# Designing a nanobody against a Streptomyces anti-sigma factor antagonist

The target is an anti-sigma factor antagonist from Streptomyces, possibly a single domain of the full protein.

Target sequence: MSGALRVHIVEERGRLAVVAAAGDLDMSTAGDFHNAATGLIAEHPDLVVDLAGVEFCDSSGFNALLRVQRRVHEAGGRFALAAAPEPVARLLTLAGGGDDLFALYRGWEQGAEALSR

The binder is a nanobody of 123 residues. Both chains are numbered sequentially, with no antibody numbering scheme.

Starting design: QVQLVETGGGLVQAGGSLRLSCAASGSISGRFVFGWFRQAPGKEREFVATIFVEVDFTYYADSVKGRFTISRDNGKNMVYLQMHSLKPEDTAIYYCAALVWSGRRRPSQEEYWGQGTQVTVSS

A model of the two together, with the target as the first chain:
Amino acid sequence: MSGALRVHIVEERGRLAVVAAAGDLDMSTAGDFHNAATGLIAEHPDLVVDLAGVEFCDSSGFNALLRVQRRVHEAGGRFALAAAPEPVARLLTLAGGGDDLFALYRGWEQGAEALSR
Amino acid sequence: QVQLVETGGGLVQAGGSLRLSCAASGSISGRFVFGWFRQAPGKEREFVATIFVEVDFTYYADSVKGRFTISRDNGKNMVYLQMHSLKPEDTAIYYCAALVWSGRRRPSQEEYWGQGTQVTVSS
Repeated sequence: MSGALRVHIVEERGRLAVVAAAGDLDMSTAGDFHNAATGLIAEHPDLVVDLAGVEFCDSSGFNALLRVQRRVHEAGGRFALAAAPEPVARLLTLAGGGDDLFALYRGWEQGAEALSR
Repeated sequence: QVQLVETGGGLVQAGGSLRLSCAASGSISGRFVFGWFRQAPGKEREFVATIFVEVDFTYYADSVKGRFTISRDNGKNMVYLQMHSLKPEDTAIYYCAALVWSGRRRPSQEEYWGQGTQVTVSS
């Protein structure tokens, strides 16, 4: 099974959802990721994406993160990434100067606390 | 193997305009992202702007938003930085950088930098 991505809900409470992604975040999986993440926004406009399990991310995968953030912000929510692995971290450096493009946390728990108050 | 060459730097009065070009030579077939960075004397290199080639995405540092525009020429491997309303604080060496993914399965991520072009804004 090539390019597989697994997405599952880690936490749901009030406005908040936390989803975890594992595997390859690339052209073949970006659409499934986008649909899974944005499907939560109606009930949970605040979203944390836990990236600890992401093994590969290219420009298509990174763009899916940007598109989800845009949808979250358009819905009046807050968006954060957690546990960004090296492939994503390097893209953040080149694409957005590091920490300006996304709110970044070491783990999903810190991100969930930040978005929950 | 990709080489990046910046051109278009020079001396300009404050309030003026300048257009930088970044030519990417070599075989670029795949997904890639271009960025502009700058480094003023005695300061750390800082992000200026980025453009994704495959998708419609650009992003700017707050210090240049509204004054600078990044763009690309789809027919050529050229990336541009159009600079307007230049300030003395914009004086720096401007670098073009790229991340490139080539290959079919789990492509390698390769990073390239140009040698830079000097922009000097006089008051």

The site on the target combines helices and loops. One helical stretch supplies Ser59, Phe62, Asn63 and Leu66, and another runs from Pro87 to Gly96, including Arg90, Leu91, Leu94 and Ala95. Loops add Phe56, Cys57, Asp58, Gly97, Asp100 and Leu101.

Every structure and outcome here comes from computation, not from an assay. Each design makes one replacement in the parent, meaning the best design so far, and is compared with it.

1. The binder receives T50H, in CDR2, and the predicted outcome is a large decline in binding. In the parent, Thr50 rests against the target's Ala95. With histidine there, the complex cannot be modelled with confidence, so the new contacts are unknown. A plausible inference is that a bulky, polar ring does not fit where the target approaches so closely.

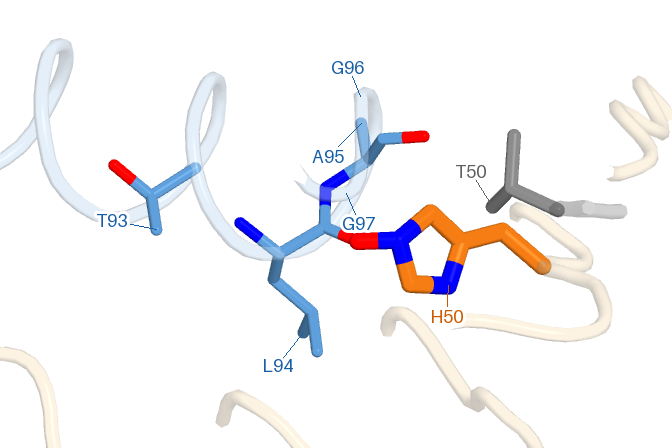
T50H beside target residues Thr93 to Gly97, with the old side chain gray, the new one orange and the target's residues blue. Throughout, dashed lines are the polar contacts of just the one model drawn; the discussion ignores those that don't recur across predictions.

2. For E111G, in CDR3, predicted binding is sharply down. The binder's Glu111 lies against the target's Arg90 and forms a salt bridge with it. Glycine has no side chain to supply either contact, and it makes the backbone more flexible. No reliable arrangement of the two proteins emerges, so these effects cannot be separated.

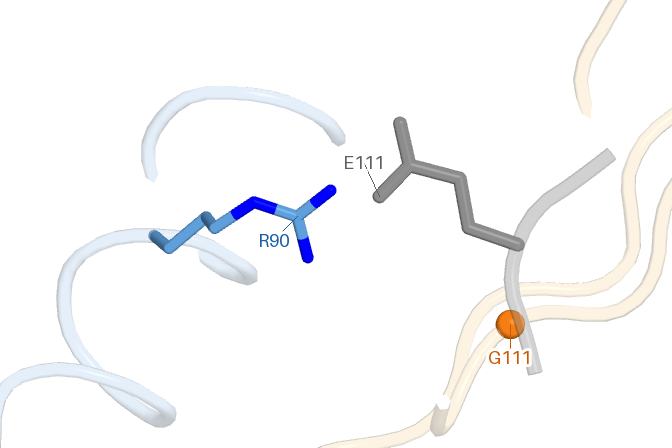
E111G with the target's Arg90.

3. The R106D variant is predicted to bind worse and is dropped. Arg106, in CDR3, touches the target's Asp24 and Phe56 and makes salt bridges with Asp24 and Glu55. Aspartate keeps no lasting contact, although the binder's Gln109 now reaches the target's Arg90. The replacement brings a negative charge to a loop facing an acidic patch, which may be unfavorable.

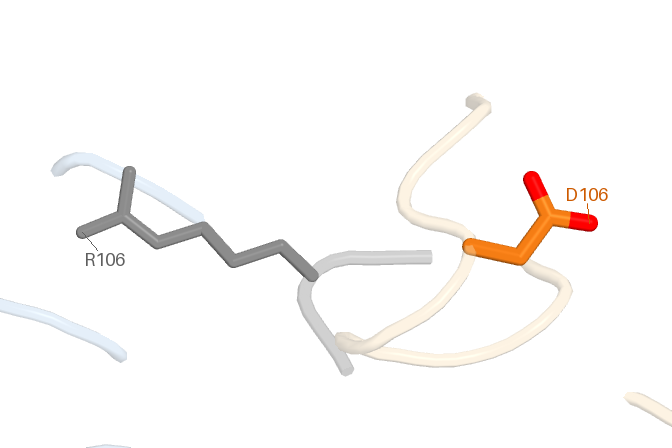
R106D, with the old binder laid onto the new pose and no target residue near enough to draw.

4. Versus the parent, the R106P variant is predicted to be about an equally good binder, and the parent stays. Proline, like aspartate, gives up both salt bridges and the contact with the target's Phe56. Those interactions therefore appear dispensable, and the decline in design 3 more likely reflects aspartate itself, perhaps its charge or its effect on loop shape.

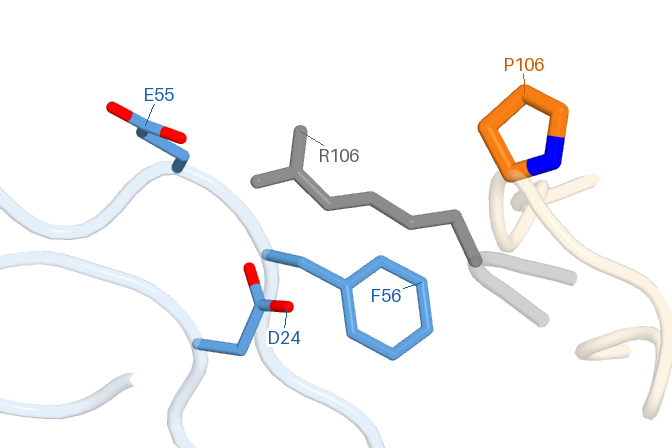
R106P with the target's Asp24, Glu55 and Phe56.

5. The replacement A97W, at the base of CDR3, gives a predicted decline. Ala97 only grazes the target's Leu94, whereas tryptophan presses against it, and the binder's Glu54 gains a hydrogen bond to the target's Ser60. However, the binder's Phe37, Phe47 and Thr50 lose their contacts with the target's Leu94, Gly97 and Ala95, respectively. The large ring seems to make its own contact by prying its neighbors away.

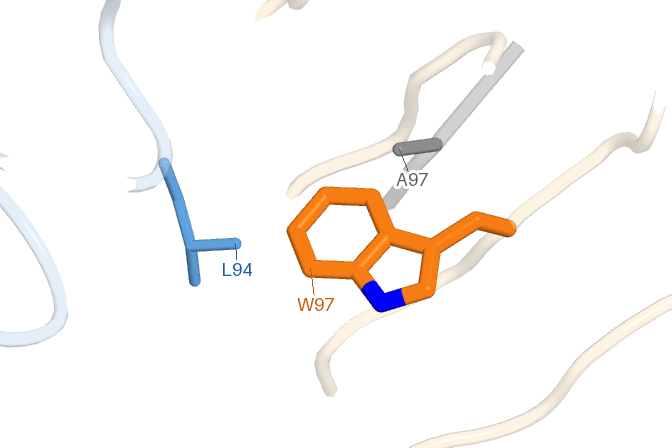
A97W with the target's Leu94.

6. For V55I, in CDR2, predicted binding is up, and this design becomes the parent. Valine and isoleucine both sit against the target's Asn63, so there is no new partner to explain the gain. Isoleucine keeps the branched shape of valine and adds one carbon, which may fill the space beside that helix more snugly.

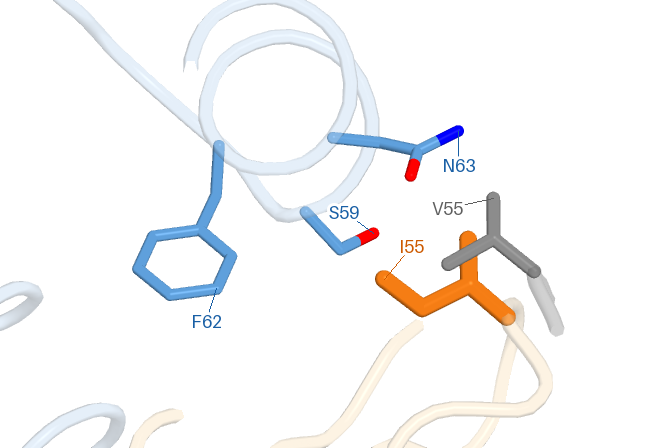
V55I with the target's Ser59, Phe62 and Asn63.

7. The W101I variant is expected to bind far worse and is set aside. Trp101, in CDR3, covers the target's Phe56, Asp58 and Leu91. Isoleucine keeps the first two but falls short of Leu91. New contacts from the binder's Ile55 to the target's Ser59, and from the binder's Leu99 to the target's Arg90, do not compensate. The breadth of the indole ring probably matters, since it spans a target loop and a helix.

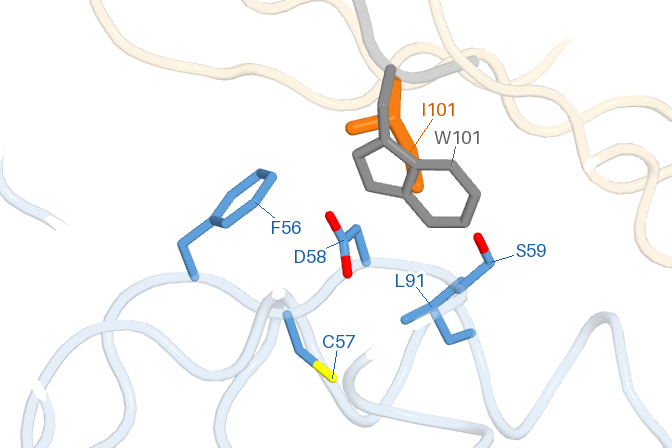
W101I with the target's Phe56, Cys57, Asp58, Ser59 and Leu91.

8. Versus the Ile55 parent, the R106D variant is probably the weaker binder. The salt bridges from Arg106 to the target's Asp24 and Glu55 disappear, aspartate finds no partner, and the binder's Phe47 loses touch with the target's Gly97. This agrees with design 3 and again suggests that an acid is poorly suited here.

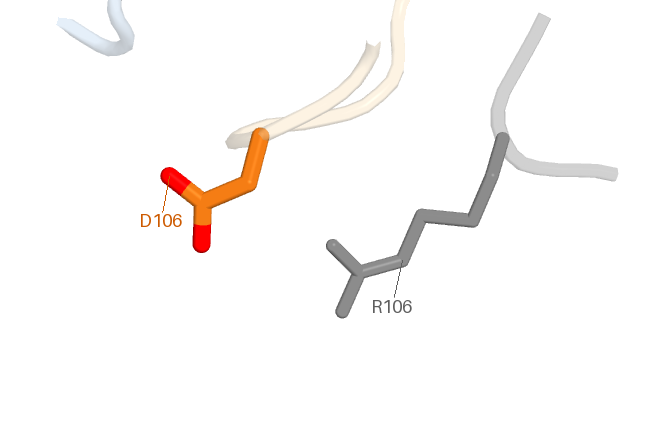
R106D in the Ile55 background, with the old binder laid onto the new pose and no target residue within drawing range.

9. The binder receives L99W, in CDR3, and the computed outcome is a steep decline. Leucine and tryptophan both contact the target's Leu91 and Leu94, while the binder's Phe57 loses its contact with the target's Phe62. So small a change in contacts does not fully explain the drop. One inference is that leucine already fills this hydrophobic space and a larger, rigid ring disturbs the fit.

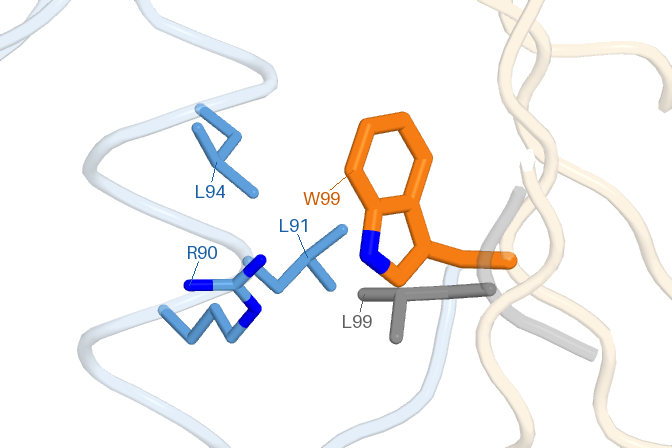
L99W with the target's Arg90, Leu91 and Leu94.

10. For T50D, predicted binding is far down. In the current parent, the binder's Thr50 touches the target's Ala95 and hydrogen-bonds to the backbone of Leu94. Aspartate keeps the first contact but loses the bond. A threonine hydroxyl can donate a hydrogen to a backbone carbonyl, which a charged carboxylate cannot, and burying a charge is costly. Together with design 1, this suggests a position that needs a small, neutral side chain.

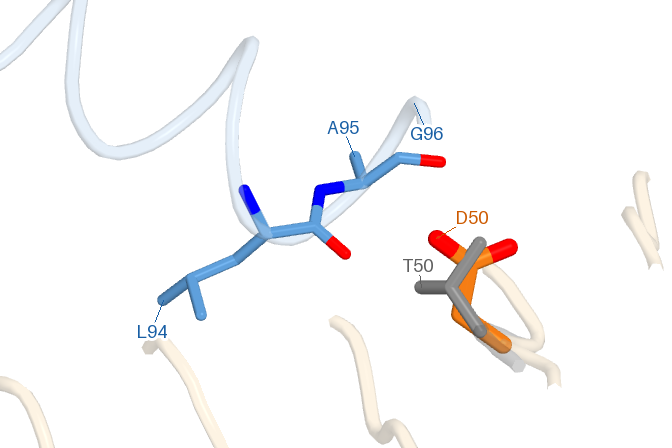
T50D with the target's Leu94, Ala95 and Gly96.

11. The F34V variant is predicted to bind better and is kept as the new parent, with Ile55 carried along. Neither phenylalanine nor valine at this CDR1 position makes a persistent contact with the target. The one gain is elsewhere, as the binder's Ala97 settles against the target's Leu94. The effect is presumably indirect: a smaller side chain may alter the nanobody's internal packing and let the base of CDR3 sit closer.

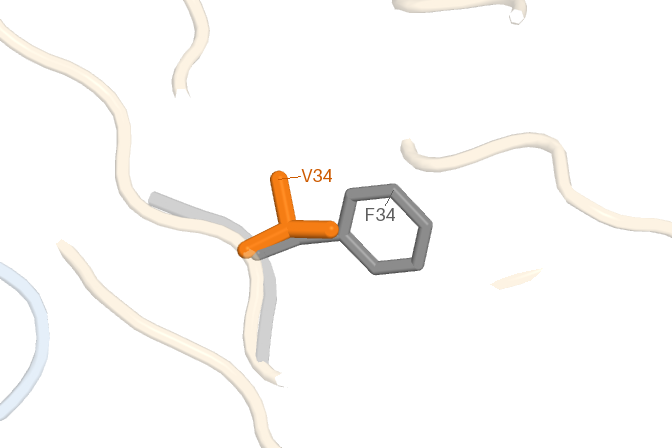
F34V, with no target residue close enough to draw.

12. Versus the parent, the F32H variant is expected to bind about equally well, and it is not carried forward. Neither ring at this CDR1 position engages the target consistently, and no contacts change elsewhere. The position appears to tolerate a more polar ring without profiting from it.

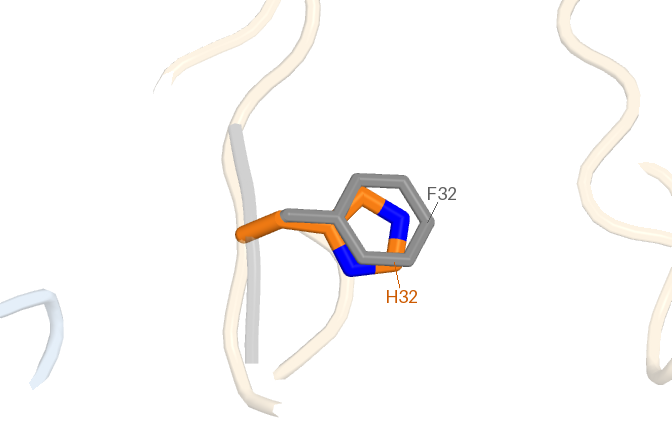
F32H, with no target residue near enough to appear.

13. The replacement W101I, now in the parent with Val34 and Ile55, gives a large predicted decline. Here Trp101 touches the target's Phe56, Asp58, Ser59 and Leu91 and hydrogen-bonds to the backbone of Cys57. Isoleucine retains only Phe56 and Asp58. The binder's Phe37 and Ala97 also lose the target's Thr93 and Leu94, and its Gln109 loses a hydrogen bond to the backbone of the target's Pro87. As in design 7, hydrophobic character alone seems insufficient.

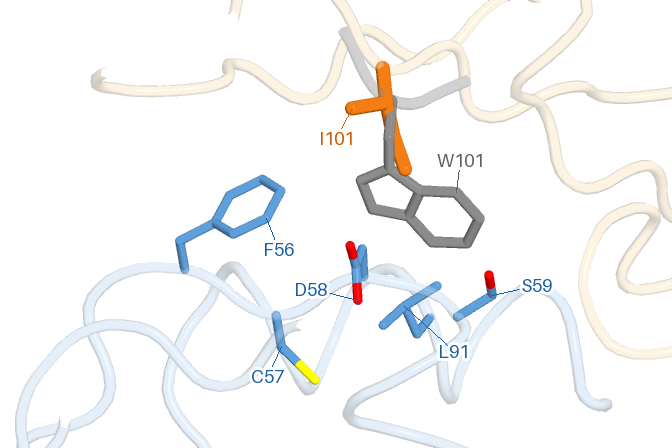
W101I in the Val34 and Ile55 background, with the target's Phe56 to Ser59 and Leu91.

14. For W101K, predicted binding is steeply down. Of the tryptophan's partners, lysine keeps only the target's Phe56, and it makes no salt bridge with nearby Asp58. The binder's Gln109 moves in to touch Phe56 and bond to the Cys57 backbone, and its Leu99 reaches the target's Arg90. Meanwhile the binder's Phe37, Phe47 and Ala97 lose the target's Thr93, Gly97 and Leu94. A thin, flexible chain apparently cannot stand in for the broad ring either.

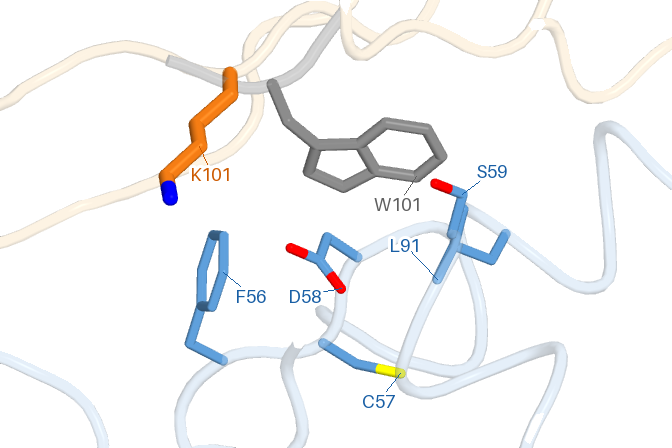
W101K with the target's Phe56, Cys57, Asp58, Ser59 and Leu91.

15. The R104G variant is predicted to bind worse and is dropped. This CDR3 position has no stable contact with the target before or after the replacement. The binder's Arg106 gains a salt bridge with the target's Asp24, but its Trp101 loses the hydrogen bond to the target's Cys57 backbone. Glycine may loosen the loop that positions the tryptophan.

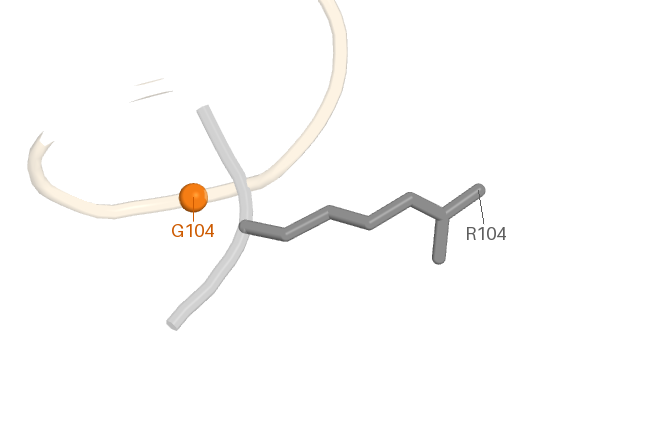
R104G, with no target residue close enough to be shown.

16. Versus the parent, the S108T variant is probably the weaker binder. Ser108, in CDR3, just brushes the target's Phe56, and threonine loses even that. Farther away, the binder's Phe37, Phe52 and Ala97 part from the target's Thr93, Leu91 and Leu94, respectively. The added methyl group may reshape the loop enough to shift the nanobody on the helix.

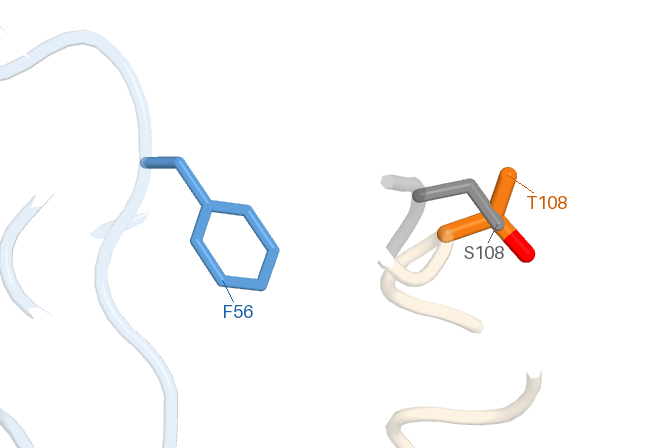
S108T with the target's Phe56.

17. The binder receives E111L, and the predicted outcome is a decline. The salt bridge from Glu111 to the target's Arg90 gives way to a contact between leucine and the target's Leu94. The binder's Val33 and Phe47 also reach Leu94, and its Leu99 reaches Arg90, but its Phe37, Phe47 and Phe52 lose the target's Thr93, Gly97 and Ala95. Since glycine also fares poorly here, the charge pair probably helps hold the binder in register.

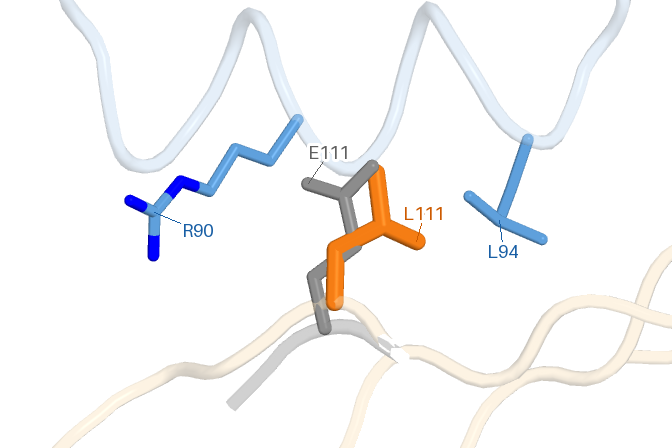
E111L with the target's Arg90 and Leu94.

The best design overall is design 11, which carries V55I and F34V. It is predicted to bind far better than the starting design, and its interface is modelled with confidence.

Final design: QVQLVETGGGLVQAGGSLRLSCAASGSISGRFVVGWFRQAPGKEREFVATIFVEIDFTYYADSVKGRFTISRDNGKNMVYLQMHSLKPEDTAIYYCAALVWSGRRRPSQEEYWGQGTQVTVSS

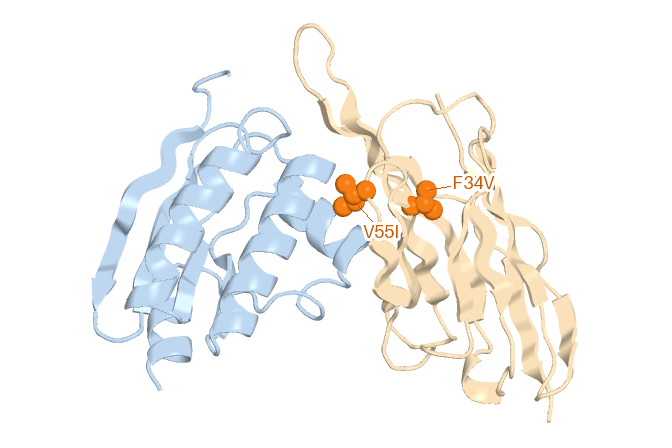
The final complex, with the target pale blue, the binder pale orange and the side chains that differ from the start as orange spheres.

What this target wants, according to the predictions, is a close hydrophobic fit held by a few polar interactions. They favor tryptophan at binder position 101, spanning the target's Phe56 and Leu91 and bonding to the Cys57 backbone. Against the target's Leu91, Leu94 and Ala95, they favor the modest side chains of the binder's Leu99, Ala97 and Thr50, whose hydroxyl also bonds to the Leu94 backbone. They prefer glutamate at binder position 111, facing the target's Arg90, isoleucine at 55, beside the target's Asn63, and valine at 34, away from the interface. The binder's Phe37, Phe47, Phe52, Phe57 and Tyr59 supply further aromatic contacts, and its Arg31 pairs with the target's Asp58, though none of these is tested by replacement.

The predictions disfavor bulky rings at binder positions 50, 97 and 99, acids at 50 and 106, and giving up Trp101 or Glu111. They also favor keeping Arg104 and Ser108, which make little contact themselves but may shape CDR3.